The binder covered a surface of loops, short strands and helices on a zinc- or iron-chelating domain-containing protein from Spirochaetales. Aromatic side chains made up much of this patch, with charged residues among them.

Target sequence: MENENSENCFYKNGLHFECQRCSYCCGHSPGFVYLSKRDLMTLCSHFNMKVAEFVAKYCRWADYYYGTQVLALLEKKNYDCILWENGCSAYEARPVQCSTYPFWSWMIADEKTWNECAAECPGMNKGRVWPYEEIEKNKKAYTDNVPLHREEVEAMIANGE

Starting minibinder, 86 residues: QSFLDKSKEEIRELLKGFSPQDLDQMLAWIVTKDGDVKYEVAERIMAGASPEQREVLSRALKELAKKNPDLSEEEVKEALRKALSQ

Predicted starting complex, target first:
Amino acid sequence: MENENSENCFYKNGLHFECQRCSYCCGHSPGFVYLSKRDLMTLCSHFNMKVAEFVAKYCRWADYYYGTQVLALLEKKNYDCILWENGCSAYEARPVQCSTYPFWSWMIADEKTWNECAAECPGMNKGRVWPYEEIEKNKKAYTDNVPLHREEVEAMIANGE
Amino acid sequence: QSFLDKSKEEIRELLKGFSPQDLDQMLAWIVTKDGDVKYEVAERIMAGASPEQREVLSRALKELAKKNPDLSEEEVKEALRKALSQ
């Protein structure tokens, strides 16, 4: 469905972005990299590992909402993502959270927030234009990407996945 | 940092509709960017957040403190205390 023009959206005409393969979003300032089922299976395929093997080597349980635990990637001691090796070692298999950057809901909530993030990320405001519809698709993919709860992962392992 | 210039009401409006993932990622990005810990910014965000969102942010900040050597558990506790006193 087309967006109605009653909206006063600062990215109505798109935003410039091109990943510079730098460390800012993947390295020296890591967030919680939560994994959905799709993310986990894509990474397992990339590394030719079964779920139990990948989880044991690369993942941790993160405390989440309402006392639950969800699957997240490990961080190194300096807060770099465990998959960071002078660039993402799994770039083509990136979790949805990572591949939708910088079009996360909070980063594009208003222009001032975008500009503050752009001061840190050299790829923001560079490269091609991402049209409004592409930005919205990425925002939706980010929002819809639901992390795996611990019980779900344990069931996958029990089933030999 | 623009959060320090915002009122509680402005922050509450900005945070409307944010998911737990939004809050976790925003907190991690803003508080520990460039290795600098910004306790005052975390405090300001939490003070403007709803009680439910504050619980998410508190858990995220505590989780960051477990693994980030630049974060102090004592200063995290103080930021949480100050946020509640507003």
């Amino acid at each position: 469905m087309e967006n109605e023009n009653s909206e006063n959206c600062f990215y109505k005409n798109g935003l410039h972005f091109e990943c510079q393969r730098c460390s800012y979003c993947c390295g020296h300032s890591p967030g919680f990299v939560y994994l959905s089922k799709r993310d986990l299976m894509t990474l397992c395929s990339h590394f030719n590992m079964k779920v139990a093997e990948f989880v044991a080597k690369y993942c941790r349980w993160a405390d989440y909402y309402y006392g639950t635990q969800v699957l997240a990637l490990l961080e190194k001691k300096n807060y770099d993502c465990i998959l960071w090796e002078n660039g993402c070692s799994a770039y083509e298999a990136r979790p949805v959270q990572c591949s939708t950057y910088p079009f996360w809901s909070w980063m594009i909530a208003d222009e001032k927030t975008w500009n503050e993030c752009a001061a840190e990320c050299p790829g923001m405001n560079k490269g091609r234009v991402w049209p409004y519809e592409e930005i919205e698709k990425n925002k939706k993919a980010y929002t819809d990407n639901v992390p795996l709860h611990r019980e779900e992962v344990e069931a996958m392992i029990a089933n030999g996945e | 940092q623009s959060f320090l210039d915002k009122s509680k009401e402005e922050i509450r409006e900005l945070l409307k509709g944010f998911s737990p993932q939004d809050l976790d990622q925003m907190l991690a990005w803003i508080v520990t960017k460039d290795g600098d810990v910004k306790y005052e910014v975390a405090e300001r965000i939490m003070a403007g957040a709803s009680p439910e969102q504050r619980e998410v942010l508190s858990r995220a900040l505590k989780e960051l403190a477990k693994k980030n050597p630049d974060l102090s558990e004592e200063e995290v506790k103080e930021a949480l205390r100050k946020a509640l006193s507003q």

The binder's second helix lay against target Phe32, Tyr34, Trp104 and Trp106, while its fourth reached Phe32 and Tyr64 through Tyr66. All structures were predicted, and the changes in binding were computed from them rather than measured. Each mutant was made from, and compared with, the best design so far, called the reference.

## Mutant 1: position 60

The first edit was alanine 60 to methionine, where the binder's fourth helix rested on target Phe32. The mutant was predicted to bind far more weakly and could not be placed reliably on the target. The long side chain probably lacked room where a methyl group had fitted.

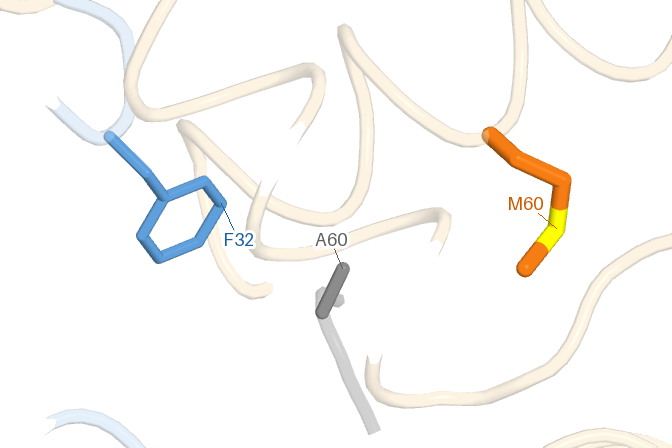
Alanine 60 (gray) to methionine (orange) beside target Phe32 (blue), with the mutant laid onto the reference pose. Throughout, dashed lines are the polar contacts of just the one model drawn; only those that persist from model to model count as bonds in the text.

## Mutant 2: positions 2, 14 and 64

Serine 2 to threonine came with leucine 14 to isoleucine and leucine 64 to tyrosine. The serine had hydrogen-bonded to target Glu116, while the leucines respectively grazed Ala109 and leaned on Phe32. The predicted effect was strongly negative. No dependable binding arrangement emerged, so contacts could not identify the cause.

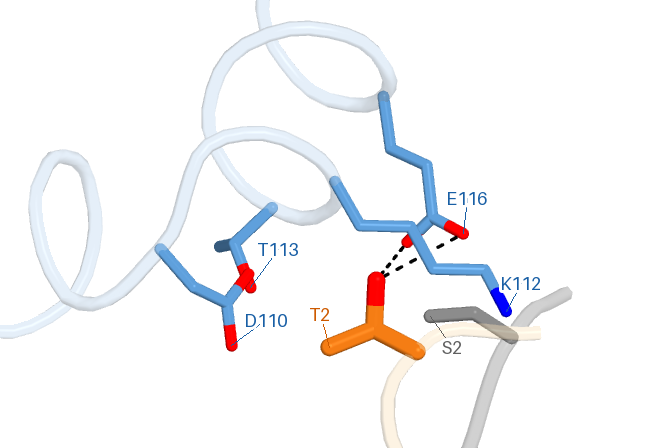
Serine 2 to threonine near target Lys112 and Glu116.

## Mutant 3: positions 24, 28 and 68

The edits were aspartate 24 to glutamine, alanine 28 to leucine and asparagine 68 to tyrosine. The aspartate had touched target Phe32 and Tyr34, the alanine had brushed Pro30, and the asparagine had met Tyr79. The set was expected to reduce affinity. Gln24 still hydrogen-bonded to target Tyr34, and Tyr68 lay on target Pro30. Leu28 reached target Phe32 as binder Ala60 lost it, suggesting that added bulk shifted the fit.

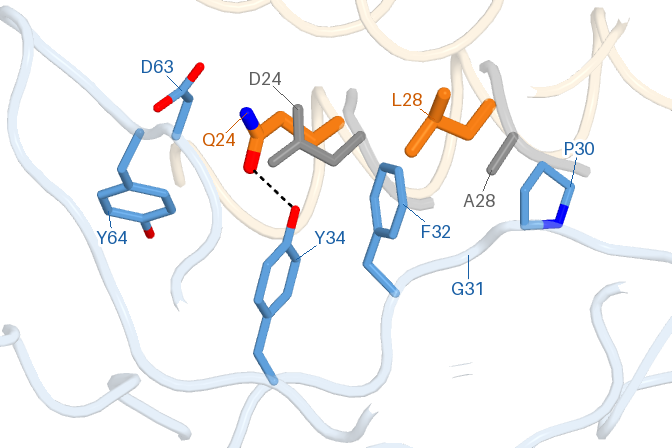
Aspartate 24 to glutamine and alanine 28 to leucine near target Phe32, Tyr34 and Tyr64.

## Mutant 4: positions 22, 34 and 68

Aspartate 22 to valine joined aspartate 34 to tyrosine and asparagine 68 to phenylalanine. Binder Asp22 had hydrogen-bonded to target Tyr142, Asp34 had no stable partner, and Asn68 had touched target Tyr79. These edits were predicted to weaken binding greatly, leaving no trustworthy model of the complex. Lost polar contacts may have contributed.

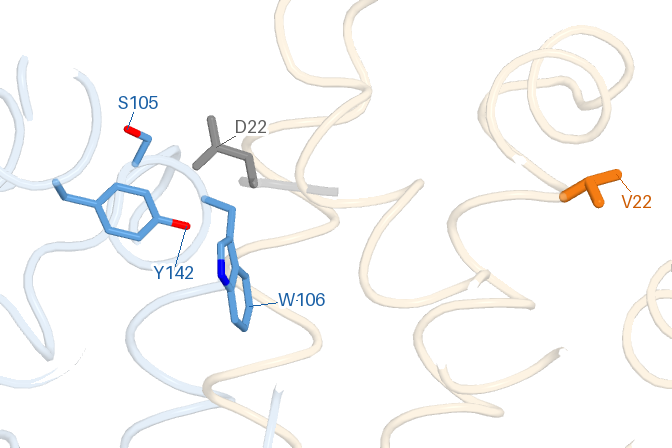
Aspartate 22 to valine near target Ser105 and Tyr142, with the mutant laid onto the reference pose.

## Mutant 5: positions 14, 24 and 67

This mutant combined leucine 14 to phenylalanine, aspartate 24 to alanine and lysine 67 to arginine. The leucine had skimmed target Ala109 and Asp110, the aspartate had hydrogen-bonded to Tyr34, and the lysine had faced the similarly charged Arg60. The combination was expected to enhance affinity and became the reference.

Phe14 settled against target Ala109 and Asp110, and Ala24 stayed on target Phe32 and Tyr34 without the hydrogen bond. Arg67 formed a salt bridge with target Glu75, perhaps offsetting the nearby repulsion. No single edit could be credited.

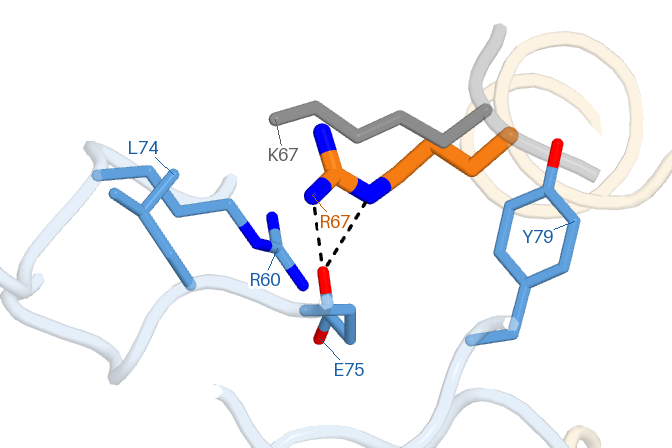
Lysine 67 to arginine beside target Arg60, Glu75 and Tyr79.

## Mutant 6: position 25

Glutamine 25 to histidine altered a second-helix residue lying against target Gln97 and Trp104. The mutant was predicted to bind more tightly, and the edit was carried forward. Histidine kept those neighbours, added target Phe32, Tyr34 and Tyr142, and hydrogen-bonded to Gln97, Tyr142 and the Phe32 backbone. A flat ring that both donates and accepts hydrogen bonds seemed well suited to this aromatic yet polar pocket.

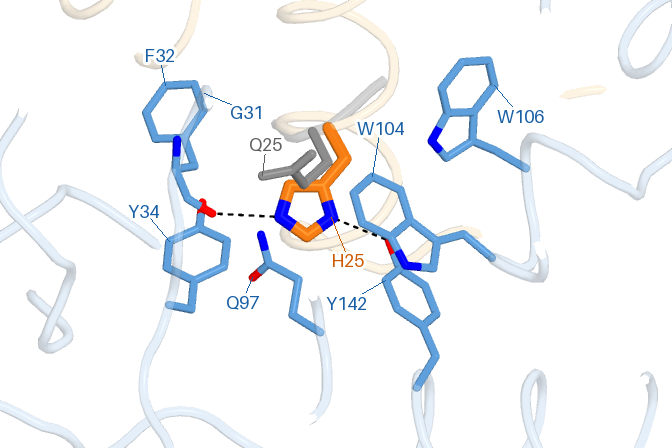
Glutamine 25 to histidine among target Phe32, Gln97, Trp104 and Tyr142.

## Mutant 7: position 25

Histidine 25 to asparagine put a smaller polar group in the same pocket, by target Gln97 and Tyr142. The predicted effect was negative, so histidine stayed. Asparagine touched only target Trp104. Since both amides fell short of histidine, the ring's shape probably mattered alongside its polarity.

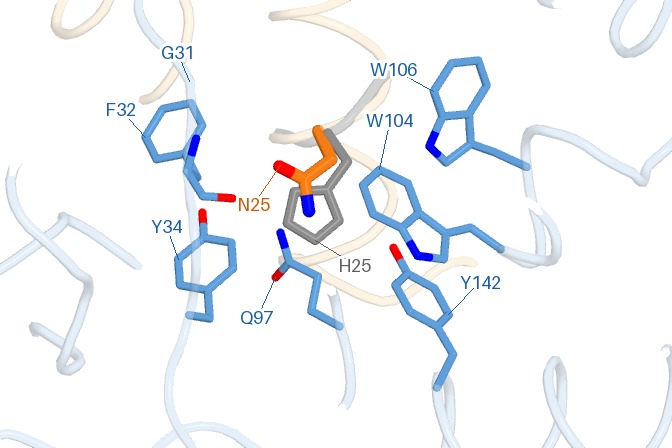
Histidine 25 to asparagine among target Gln97, Trp104 and Tyr142.

## Mutant 8: positions 20, 29 and 67

Proline 20 to leucine accompanied tryptophan 29 to methionine and arginine 67 to glutamine. The proline had touched target Tyr64 and Tyr65, the tryptophan had nestled among Tyr24, Trp106 and Met107, and the arginine had paired with Glu75. Much weaker binding was predicted. Leu20 kept only target Tyr65, Met29 covered less surface, and Gln67 could not form the salt bridge. Any of these losses could have mattered.

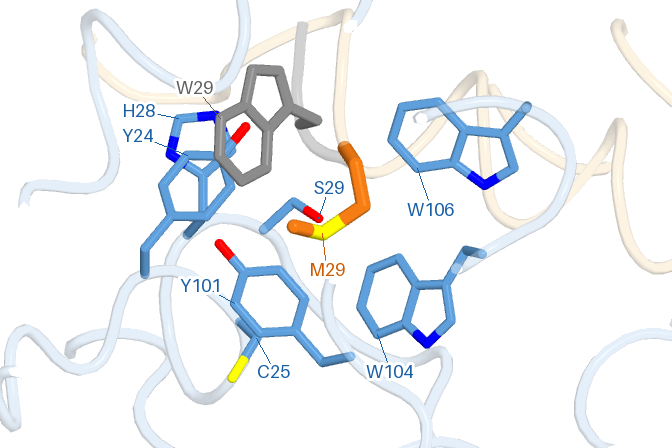
Tryptophan 29 to methionine near target Tyr24, Trp104 and Trp106.

## Mutant 9: position 63

Glutamate 63 to phenylalanine replaced a fourth-helix residue that lay on target Phe32 and formed a salt bridge with Arg60, close to the negative Asp63. The edit was expected to reduce affinity sharply. The ring touched target Phe32 and Arg60, but that packing apparently could not make up for the charge pair.

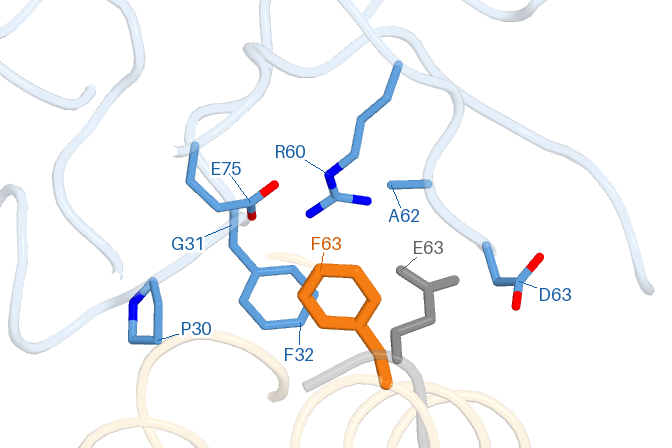
Glutamate 63 to phenylalanine beside target Phe32, Arg60 and Asp63.

## Mutant 10: position 59

Arginine 59 to threonine changed a fourth-helix residue paired with target Asp63. Predicted binding was essentially unchanged, and the reference stood. Threonine rested on target Asp63 and Tyr64, suggesting that this salt bridge was dispensable, or that a new one from binder Lys66 compensated.

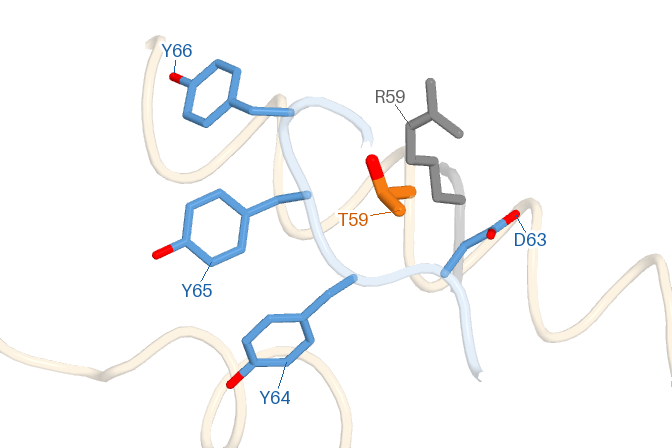
Arginine 59 to threonine near target Asp63 and Tyr64.

## Mutant 11: positions 13, 20 and 55

Next came glutamate 13 to methionine, proline 20 to asparagine and glutamate 55 to isoleucine. The first residue had no lasting contact, the second had touched target Tyr64 and Tyr65, and the third Tyr66. The predicted effect was neutral, and none was kept. Of the three, only Asn20 held a contact, with target Tyr64, so the lost packing may have been worth little.

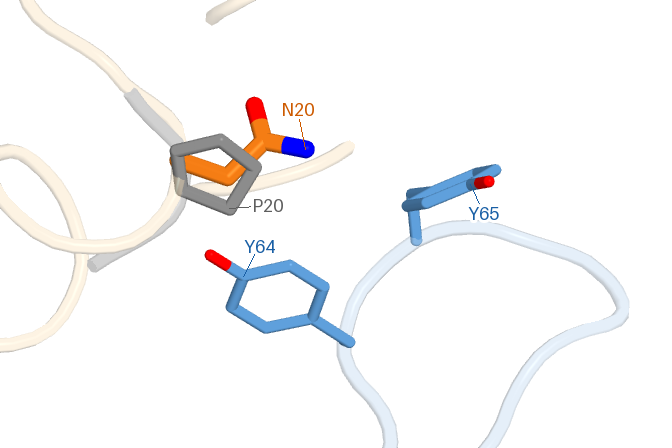
Proline 20 to asparagine beside target Tyr64 and Tyr65.

## Mutant 12: position 26

Methionine 26 to leucine exchanged a second-helix side chain resting on target Trp106. Affinity was expected to stay about the same, and methionine remained. Leucine met the same ring, which seemed to accept either hydrophobic partner.

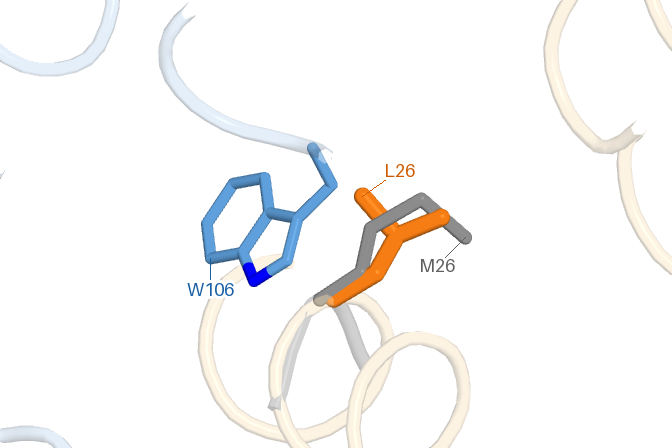
Methionine 26 to leucine against target Trp106.

## Mutant 13: positions 18, 20 and 63

The edits were phenylalanine 18 to tyrosine, proline 20 to glycine and glutamate 63 to proline, at residues touching target Trp106, Tyr65 and Arg60 respectively. The mutant was predicted to bind much more weakly. Tyr18 retained target Trp106 and the Gly20 backbone hydrogen-bonded to target Tyr64 and Tyr65, but Pro63 had no stable partner. Besides removing the salt bridge, proline may have distorted the fourth helix.

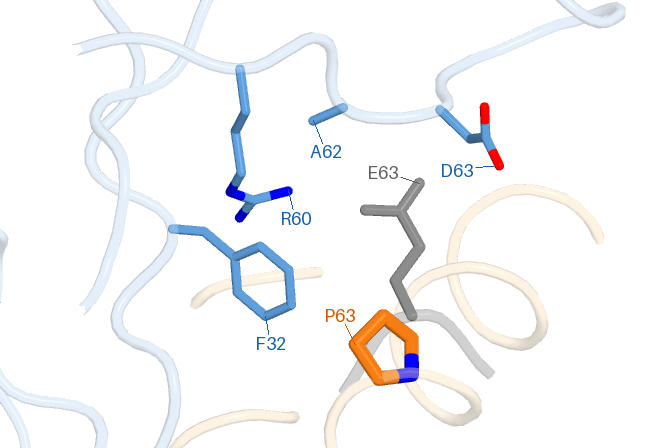
Glutamate 63 to proline near target Phe32 and Arg60.

## Mutant 14: positions 29, 59 and 85

Tryptophan 29 to phenylalanine came with arginine 59 to alanine and serine 85 to alanine. The tryptophan had lain among target Tyr24, Trp106 and Met107, the arginine had paired with Asp63, and the serine had no regular contact. Together they were predicted to strengthen binding, and all three entered the reference.

Phe29 kept those neighbours and added target Cys25 and Trp104, while giving up Tyr101, Cys117 and Glu120. Ala59 touched target Tyr65, and Ala85 stayed free. The smaller ring may have seated better, although its effect was not isolated.

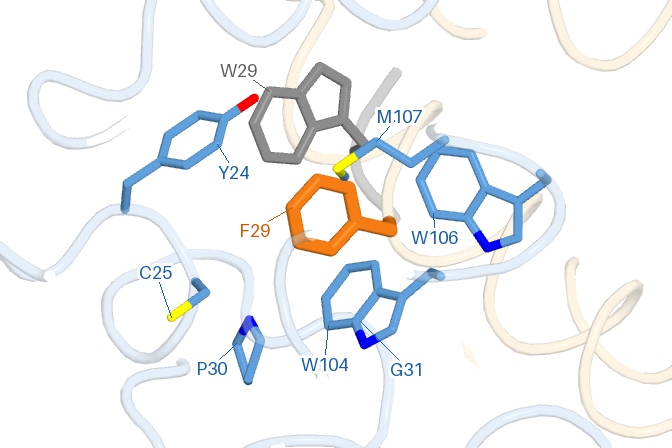
Tryptophan 29 to phenylalanine among target Tyr24, Cys25, Trp104 and Trp106.

## Mutant 15: positions 22, 32 and 33

Aspartate 22 to tyrosine joined threonine 32 to serine and lysine 33 to arginine. The aspartate had hydrogen-bonded to target Ser105 and Thr143, the threonine had grazed Ser29, and the lysine had bonded to the Tyr24 and Ser29 backbones. The set was expected to reduce affinity greatly. Binder Ser32 and Arg33 kept similar neighbours, whereas Tyr22 lost the aspartate's hydrogen bonds, a plausible but unproven cause.

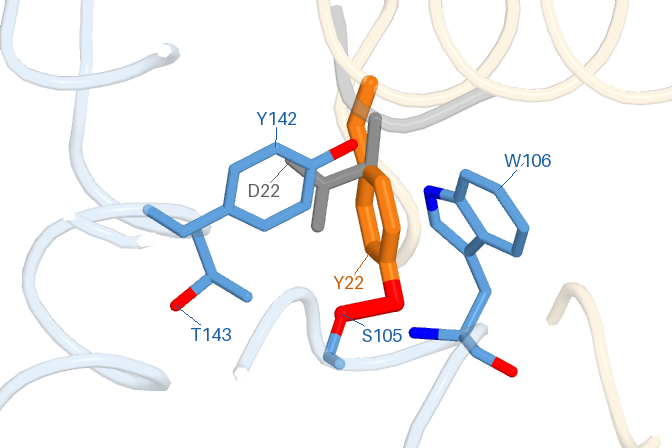
Aspartate 22 to tyrosine near target Ser105, Tyr142 and Thr143.

## Mutant 16: position 63

Glutamate 63 to tryptophan replaced the partner of target Arg60, which by then also hydrogen-bonded to the target's Asp63 backbone. The predicted effect was large and negative. Like phenylalanine, tryptophan lay against target Phe32 and Arg60 without a salt bridge, again suggesting a need for the carboxylate.

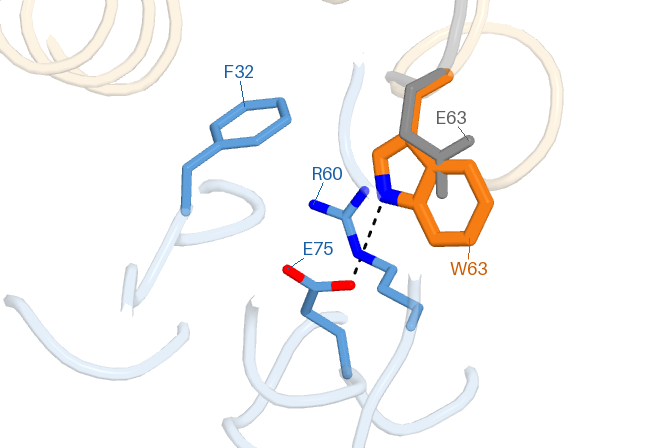
Glutamate 63 to tryptophan near target Phe32, Arg60 and Glu75, with the reference laid onto the mutant's pose.

## The resulting design

Mutant 14 was the best overall and was predicted to bind far more tightly than the start. It had accumulated Phe14, Ala24 and Arg67, then His25, and finally Phe29, Ala59 and Ala85.

Final sequence: QSFLDKSKEEIREFLKGFSPQDLAHMLAFIVTKDGDVKYEVAERIMAGASPEQREVLSAALKELAKRNPDLSEEEVKEALRKALAQ

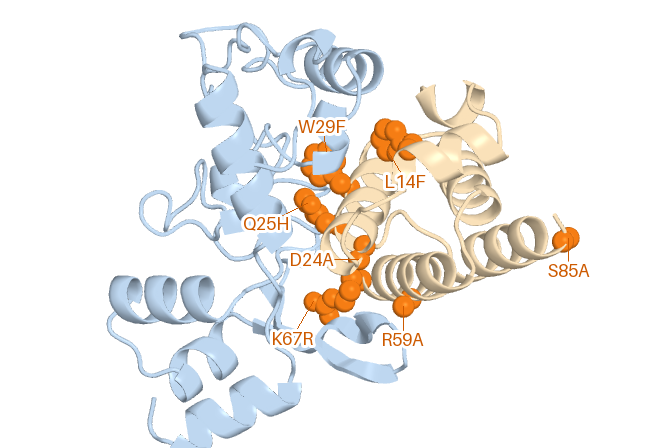
The final complex, with the target pale blue, the binder pale orange and the edited side chains as orange spheres.

The predictions favored a binder anchored by its second helix, with histidine at 25 in the target's Gln97 and Tyr142 pocket, an aromatic ring at 29 by target Trp104 and Trp106, and either methionine or leucine at 26. On the fourth helix they favored a small residue at 60 and glutamate at 63, facing target Arg60. Phenylalanine at 14, aspartate at 22, alanine at 24 and arginine at 67 were supported only by combined edits, as was the ring at 29. Position 59 appeared tolerant.

The predictions argued against bulk at 60, amides at 25 and aromatic rings at 63, and more tentatively against proline at 63 or losing the hydrogen bonds at 22. Even on this aromatic surface, they did not reward trading well-placed polar groups for larger hydrophobic ones.